# Shaping a minibinder against a STAS/SEC14 domain protein

The target, a STAS/SEC14 domain-containing protein from Paenibacillaceae: MFKIEYFPAKNRVVCTVESITMDEVSSYQKEYTEAMKKVKPGFTGLTDLSKGKLFTQEVAVALAPLGEMSVEKGLTKWAYYTGSAVSKMQMKRMFGDIVVSFEKLEDAEAYLNS

The starting minibinder, 75 residues long: SEEERRRMRRAILRAAPAALSFVALFFGPAYNREAEEEGLEAGEESERVRELRRLFQRAVRRILRVARRVIRELN

Folding the sequences together gives this model.
Amino acid sequence: MFKIEYFPAKNRVVCTVESITMDEVSSYQKEYTEAMKKVKPGFTGLTDLSKGKLFTQEVAVALAPLGEMSVEKGLTKWAYYTGSAVSKMQMKRMFGDIVVSFEKLEDAEAYLNS
Amino acid sequence: SEEERRRMRRAILRAAPAALSFVALFFGPAYNREAEEEGLEAGEESERVRELRRLFQRAVRRILRVARRVIRELN
Repeated sequence: MFKIEYFPAKNRVVCTVESITMDEVSSYQKEYTEAMKKVKPGFTGLTDLSKGKLFTQEVAVALAPLGEMSVEKGLTKWAYYTGSAVSKMQMKRMFGDIVVSFEKLEDAEAYLNS
Repeated sequence: SEEERRRMRRAILRAAPAALSFVALFFGPAYNREAEEEGLEAGEESERVRELRRLFQRAVRRILRVARRVIRELN
């Protein structure tokens, strides 16, 4: 279960993700690609994982190319909203400073607005 | 204009971490799932976890390659 929304006023894509199964990968790719047609260079992104579950390796591999599309379309900042300090710490442990994550939504929004 | 192009180039250079952060999203939950299922402790890796790390590193390299290309085209 996921939702991808584009908010033109802020030039921001918001991905709300509870889970993504292999059966949903094509839909995720299609909806993300449609959002990329609407963004303007300099867009920001937010992924809401506050209700997120774990993904499979196959899903991660299949969706990784969307990162390349995002760079081509002028992505400038991407933040994660984890909803918990534990989840934030796990992401930082694995990826270090590569991941920009926040346990509070307002902090993620402040980062994206800066 | 030259100023607009320079501004965009600086923004994209700052954006490389953002694109890597985006891709890490998909690999982080997968990594945590594998570590939990195998009962791994901090610092331990299985063959499945090592393969996931290699796949992530490949995705990172591809994203950085695209970022360098986009920056070059803006110069």

The site is largely hydrophobic. Binder helix 1 sets Phe22 against target Tyr32, Leu66, Gly67 and Trp78, with binder Leu25, Phe26 and Phe27 extending the interface. Helix 2 runs along the target helix bearing Gln57, Val61, Glu68 and Val71.

Structures are computed rather than measured, as is every verdict on whether binding rises, falls or holds. Each mutant carries replacements in the binder and is compared with the template, the best design so far.

## Helix 1 and its neighbours on helix 2

Q: What does Ala18Met + Arg48Leu + Leu52Phe + Ala67Ser do?

A: Predicted affinity decreases. In the template, Ala18 rests on target Leu75 and Lys77, and Leu52 on target Gln57, while binder Arg48 and Ala67 make only glancing contact. The mutant cannot be placed reliably, and no single replacement can be blamed.

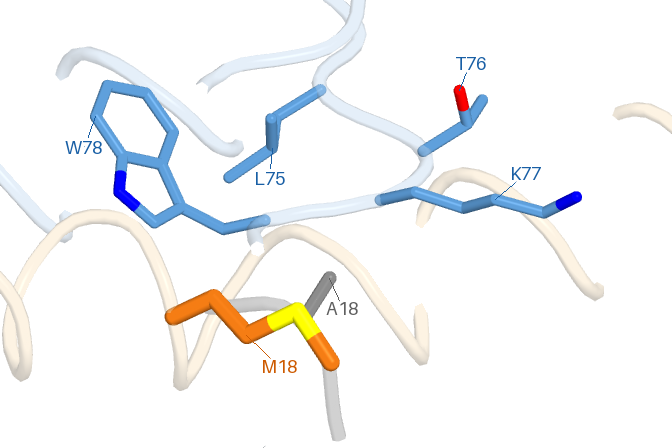
Ala18Met is overlaid on the template pose near target Leu75, Lys77 and Trp78, with the old side chain gray, the new one orange and target residues blue. These views use one predicted model apiece and draw its polar contacts as dashes; the discussion ignores those that don't recur across predictions.

Q: And Ala18Leu alone?

A: It is predicted to bind more weakly. No dependable pose emerges, but the space beside target Leu75 and Lys77 may suit little more than alanine's methyl group.

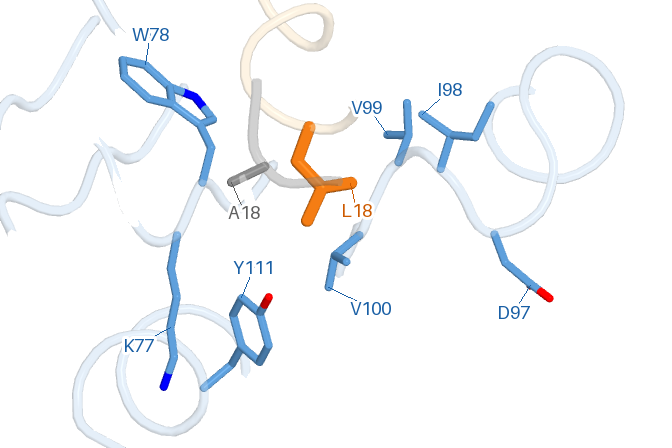
Ala18Leu is shown with target Lys77, Trp78 and Val100.

Q: How does Ser21Gln + Leu55Glu fare?

A: The modelled interaction gets weaker, and its geometry is uncertain. Binder Ser21 ordinarily hydrogen-bonds to the backbone of target Val100, and Leu55 covers target Gln57 and Val61. Glutamine may overshoot that bond, or glutamate may put charge on a nonpolar patch.

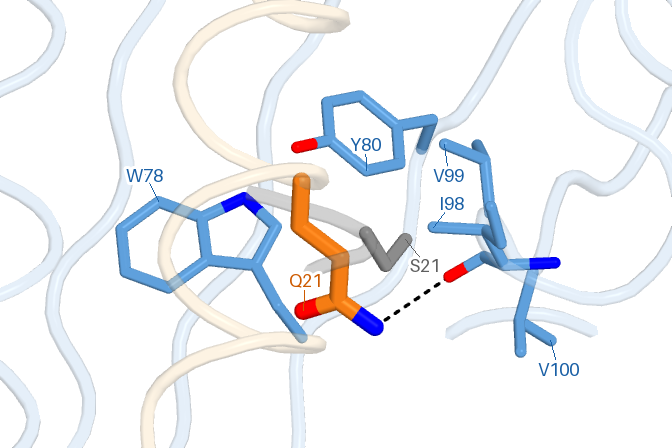
Ser21Gln appears beside target Trp78, Tyr80 and Val100.

Q: What follows from Pro29Leu?

A: Predicted affinity is about the same, so the template stays. Leucine keeps proline's contact with target Phe55 and trades target Leu54 for Leu49, plausibly an even hydrophobic exchange. Elsewhere, new hydrogen bonds appear, but binder Phe26 leaves target Tyr28.

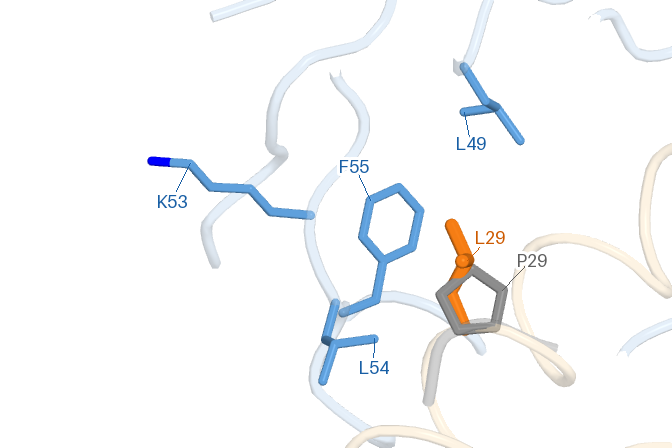
Pro29Leu is drawn with target Leu49, Leu54 and Phe55.

Q: What about Phe22Leu + Leu25Val + Arg62Leu + Ile63Val?

A: This mutant is predicted to bind worse, with no trustworthy pose. Leucine may underfill the aromatic pocket around binder Phe22. Yet the other replacements alter residues that meet target Tyr80, Glu68 and Gly67, so the cause remains open.

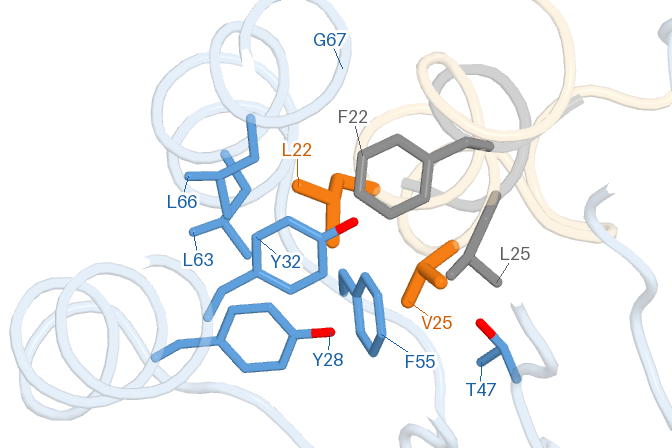
Phe22Leu + Leu25Val is overlaid on the template pose among target Tyr32, Thr47 and Leu66.

Q: What happens with Ala24Tyr + Gly28Val, enlarging two small residues?

A: Predicted binding holds roughly level, and neither is kept. The binder shifts: position 24 leaves target Phe95, and its new tyrosine hydrogen-bonds to target Tyr28, while Val28 meets target Gln90. Binder Ala18 loses its packing and Ser21 its bond to target Val100, perhaps cancelling the gains.

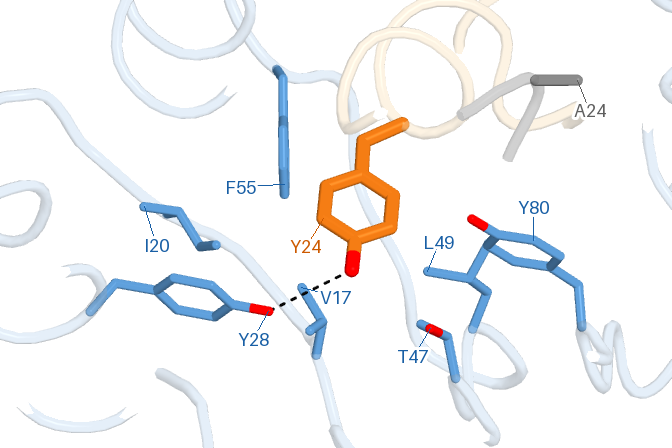
Ala24Tyr is shown near target Tyr28, Thr47, Phe55 and Tyr80, with the old binder laid onto the new pose.

Q: Where does Arg14Tyr + Val23Trp rank?

A: Predicted affinity decreases. Binder Arg14 only grazes target Thr76, whereas Val23 sits against target Ala64. A bulky indole could crowd that target helix, though there is no reliable structure to confirm it.

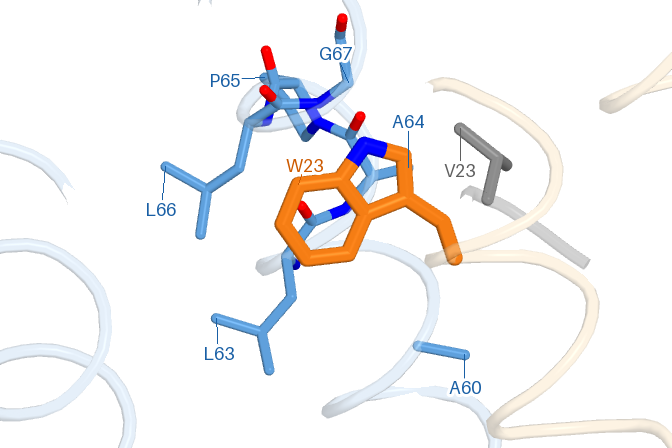
Val23Trp is superimposed on the template pose by target Ala60, Ala64 and Gly67.

Q: What comes of Gly28Trp + Phe56Arg?

A: The pair is predicted to bind more weakly, and its placement is unresolved. Binder Gly28 lies just within reach of target Met91, Met94 and Phe95, where tryptophan may not fit. Arginine also puts a charge where binder Phe56 meets the ring of target Phe95.

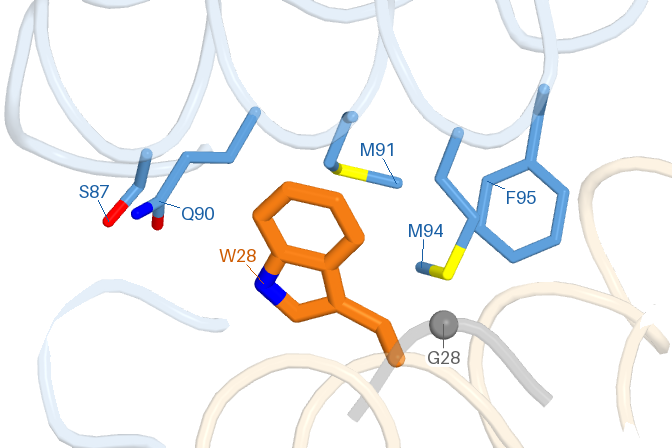
Gly28Trp appears with target Met91, Met94 and Phe95.

Q: What does the added hydroxyl of Phe27Tyr do?

A: The modelled interaction is essentially unchanged, and phenylalanine stays. The ring loses target Val61 but still meets target Ala60, Ala64 and Phe95, suggesting that either aromatic side chain serves.

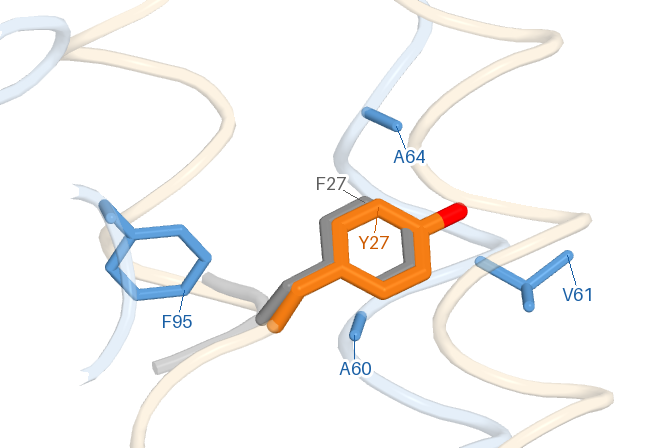
Phe27Tyr is drawn among target Ala60, Val61, Ala64 and Phe95.

## The middle of the interface

Q: How does Leu25Ser compare?

A: Predicted affinity increases, and this becomes the template. Serine retains target Thr47 and Tyr80, giving up target Leu49 and a backbone hydrogen bond to that tyrosine. Meanwhile binder Ala24 gains target Val99, and binder Phe56 gains target Ile98. A small polar residue may suit these hydroxyl-bearing neighbours and let both helices settle.

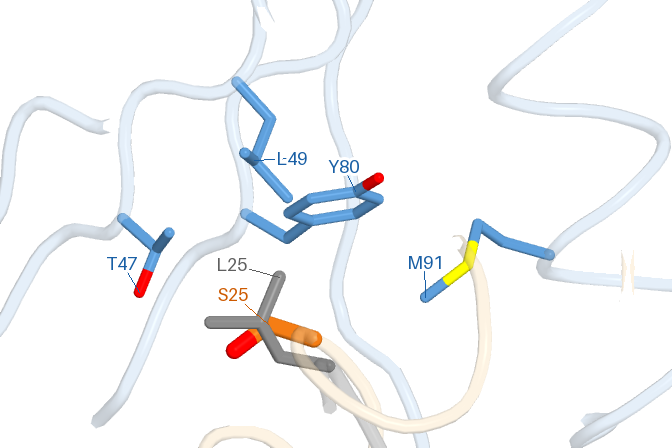
Leu25Ser is shown beside target Thr47, Leu49, Tyr80 and Met91.

Q: On that template, what does Arg14Lys + Phe22Pro + Phe27Tyr + Glu36Gln do?

A: It is predicted to bind worse. The binder moves, and position 22 leaves its pocket for target Tyr28 and Leu63. Position 27 loses target Ala60, Val61 and Ala64, and position 36 loses target Leu54. Proline, which lacks an aromatic ring and disrupts helices, is a likely but unproven cause.

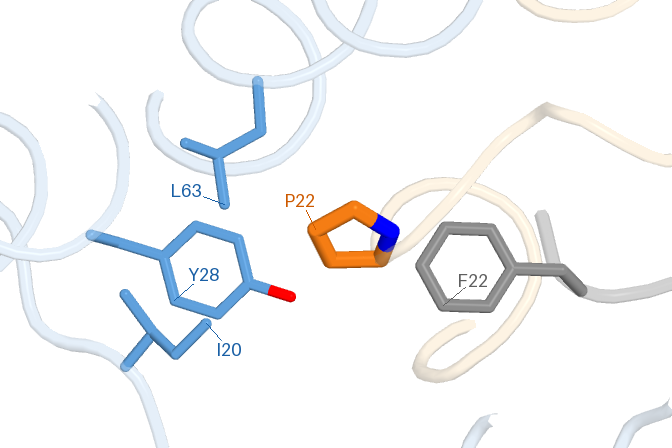
Phe22Pro appears near target Ile20, Tyr28 and Leu63, with the old binder laid onto the new pose.

Q: And Phe26Ile?

A: Predicted affinity stays about level, leaving the template in place. Isoleucine keeps target Ala60 and Leu63 but no longer reaches target Tyr28. Hydrophobic bulk seems to matter more here than aromaticity.

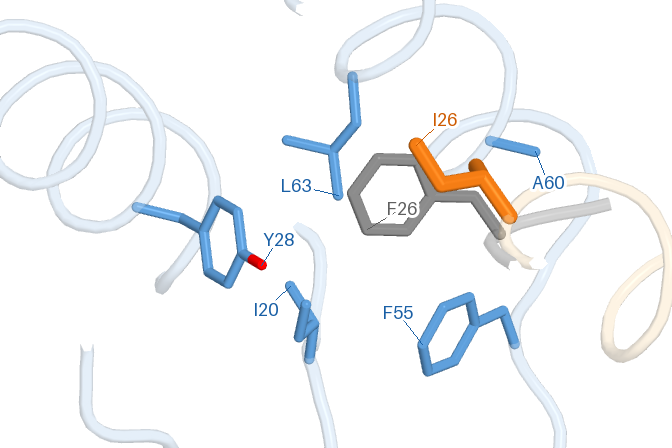
Phe26Ile is drawn with target Tyr28, Ala60 and Leu63.

Q: What happens with Phe26Tyr + Phe56Pro?

A: The modelled interaction gets far weaker, with no credible pose. Tyrosine may bury a hydroxyl near target Leu63. Proline removes the ring lying against target Phe95 and Ile98 and may bend helix 2. This mutant cannot separate those effects.

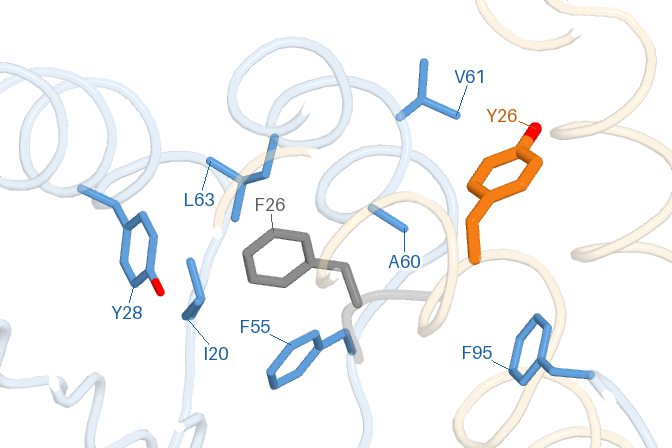
Phe26Tyr is overlaid on the template pose near target Tyr28, Phe55 and Leu63.

Q: How about Ser21Val + Arg33Tyr?

A: It is predicted to bind about as well, and is not carried forward. Valine exchanges serine's hydrogen bonds to the target backbone for packing against target Trp78 and Val99, which may compensate. Tyrosine covers target Leu54, Phe55 and Thr56, just as arginine does.

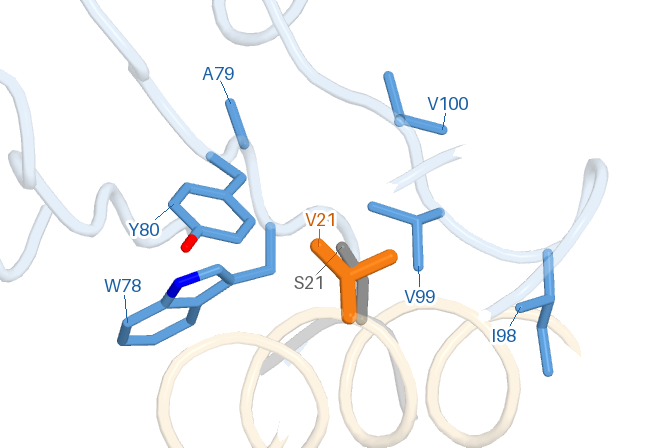
Ser21Val is shown with target Trp78, Val99 and Val100.

Q: What does Ala18Met + Phe22Tyr bring?

A: Predicted affinity decreases. Tyrosine keeps phenylalanine's partners, but methionine loses target Leu75, and binder Ala15, Ala19 and Ala24 lose contacts too. Extra bulk at position 18 may lift the helix, consistent with Ala18Leu, although burying the tyrosine hydroxyl could also cost something.

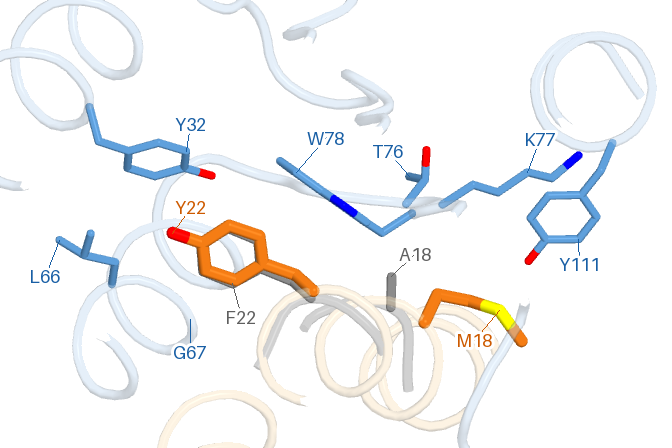
Ala18Met + Phe22Tyr appears among target Tyr32, Leu66, Lys77 and Trp78.

## The flanks and helix 2

Q: What is the effect of Asn32Glu + Val70Leu?

A: The mutant is predicted to bind far more tightly and becomes the template. Binder Asn32 hydrogen-bonds to target Gln90; the longer glutamate bonds to target Ser87 instead, while lying against target Leu54 and Gln90. Leucine reaches target Val71 and Glu72, where valine has no lasting contact. Added reach may help at both sites, but their shares are unknown.

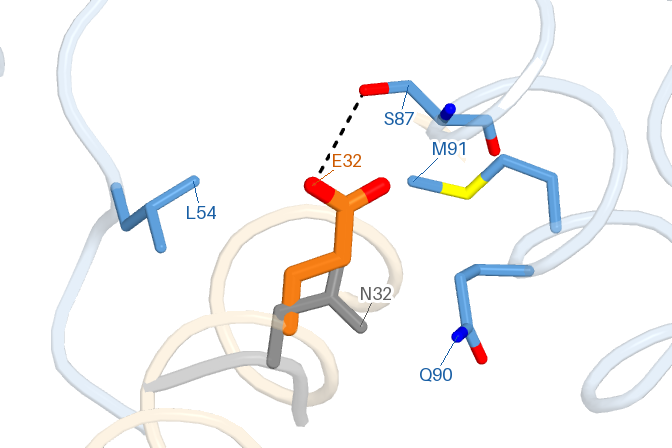
Asn32Glu is drawn with target Leu54, Ser87, Gln90 and Met91.

Q: How does Arg14His + Ala35Leu + Val66Ile + Leu70Ile fare?

A: The modelled interaction gets stronger, and all four join the template. Histidine settles against target Thr76, which arginine only brushes, and Leu35 skims target Gln90. Both isoleucines keep target Val71, though position 66 loses target Glu72. Binder Arg7 and Met8 also gain target Pro41. Better packing at this end may explain the gain, but no replacement is isolated.

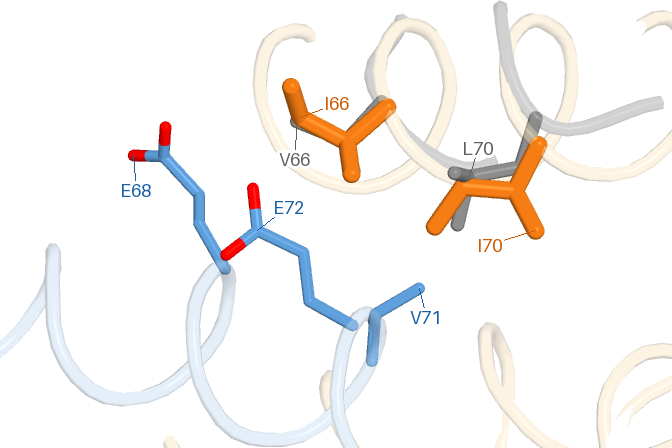
Val66Ile + Leu70Ile is shown beside target Glu68, Val71 and Glu72.

Q: What about Ala19Gln + Ala42Gly + Leu52Tyr + Leu55Gln?

A: Predicted affinity decreases sharply, and the binder has no well-defined position. Glutamine may not fit where binder Ala19 approaches target Gly67. The leucines facing target Gln57 and Val61 are also gone, and glycine may loosen the binder's loop. Any of these could contribute.

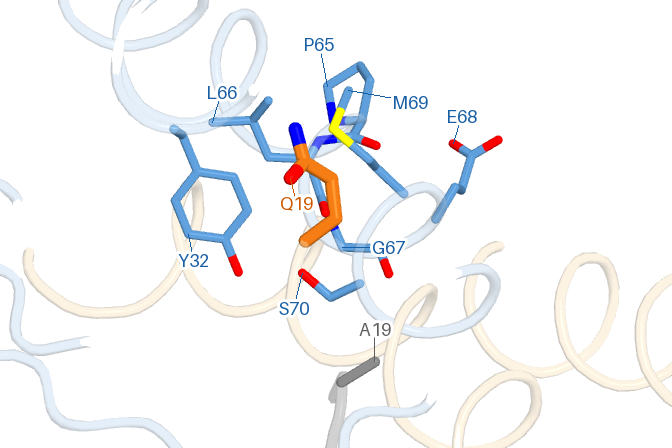
Ala19Gln is superimposed on the template pose near target Leu66, Gly67 and Ser70.

Q: What does Phe56Pro do by itself?

A: It is predicted to bind far worse, again without a reliable pose. Proline alone is therefore enough for a large predicted loss, whether through lost packing against target Phe95 and Ile98, a distorted helix 2, or both.

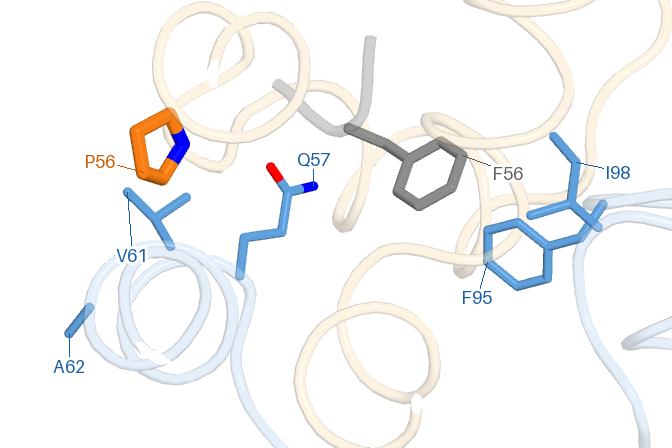
Phe56Pro is overlaid on the template pose by target Val61, Phe95 and Ile98.

## The whole interface

The best design carries Arg14His + Leu25Ser + Asn32Glu + Ala35Leu + Val66Ile + Val70Ile and is predicted to bind far more tightly than the start, with a confidently modelled interface.

Its sequence: SEEERRRMRRAILHAAPAALSFVASFFGPAYERELEEEGLEAGEESERVRELRRLFQRAVRRILRIARRIIRELN

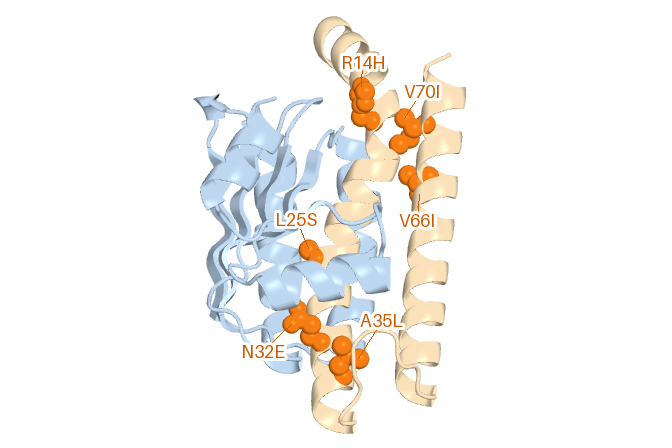
The final complex shows the target in pale blue and the binder in pale orange, with side chains that differ from the start as orange spheres.

The predictions favor a hydrophobic core built from binder positions 22, 26, 27 and 56. Phenylalanine is the best-supported choice at 22, against target Tyr32 and Trp78, and at 56, against target Phe95 and Ile98, although most alternatives there come with other replacements. Position 26 tolerates isoleucine, and 27 tolerates tyrosine.

Beside that core, they favor small binder residues: alanine at 18 and serine at 25, which hydrogen-bonds to target Thr47 in the final model. On the flanks, the evidence comes from combinations. It supports glutamate at 32 reaching target Ser87, histidine at 14 against target Thr76, and aliphatic side chains larger than valine at 66 and 70, around target Val71.

The clearest things to avoid are bulk at binder position 18 and proline at 56. More tentatively, the predictions also disfavor large residues at 19 and 23, tryptophan at 28, and polar or charged replacements for binder Leu55 and Phe56.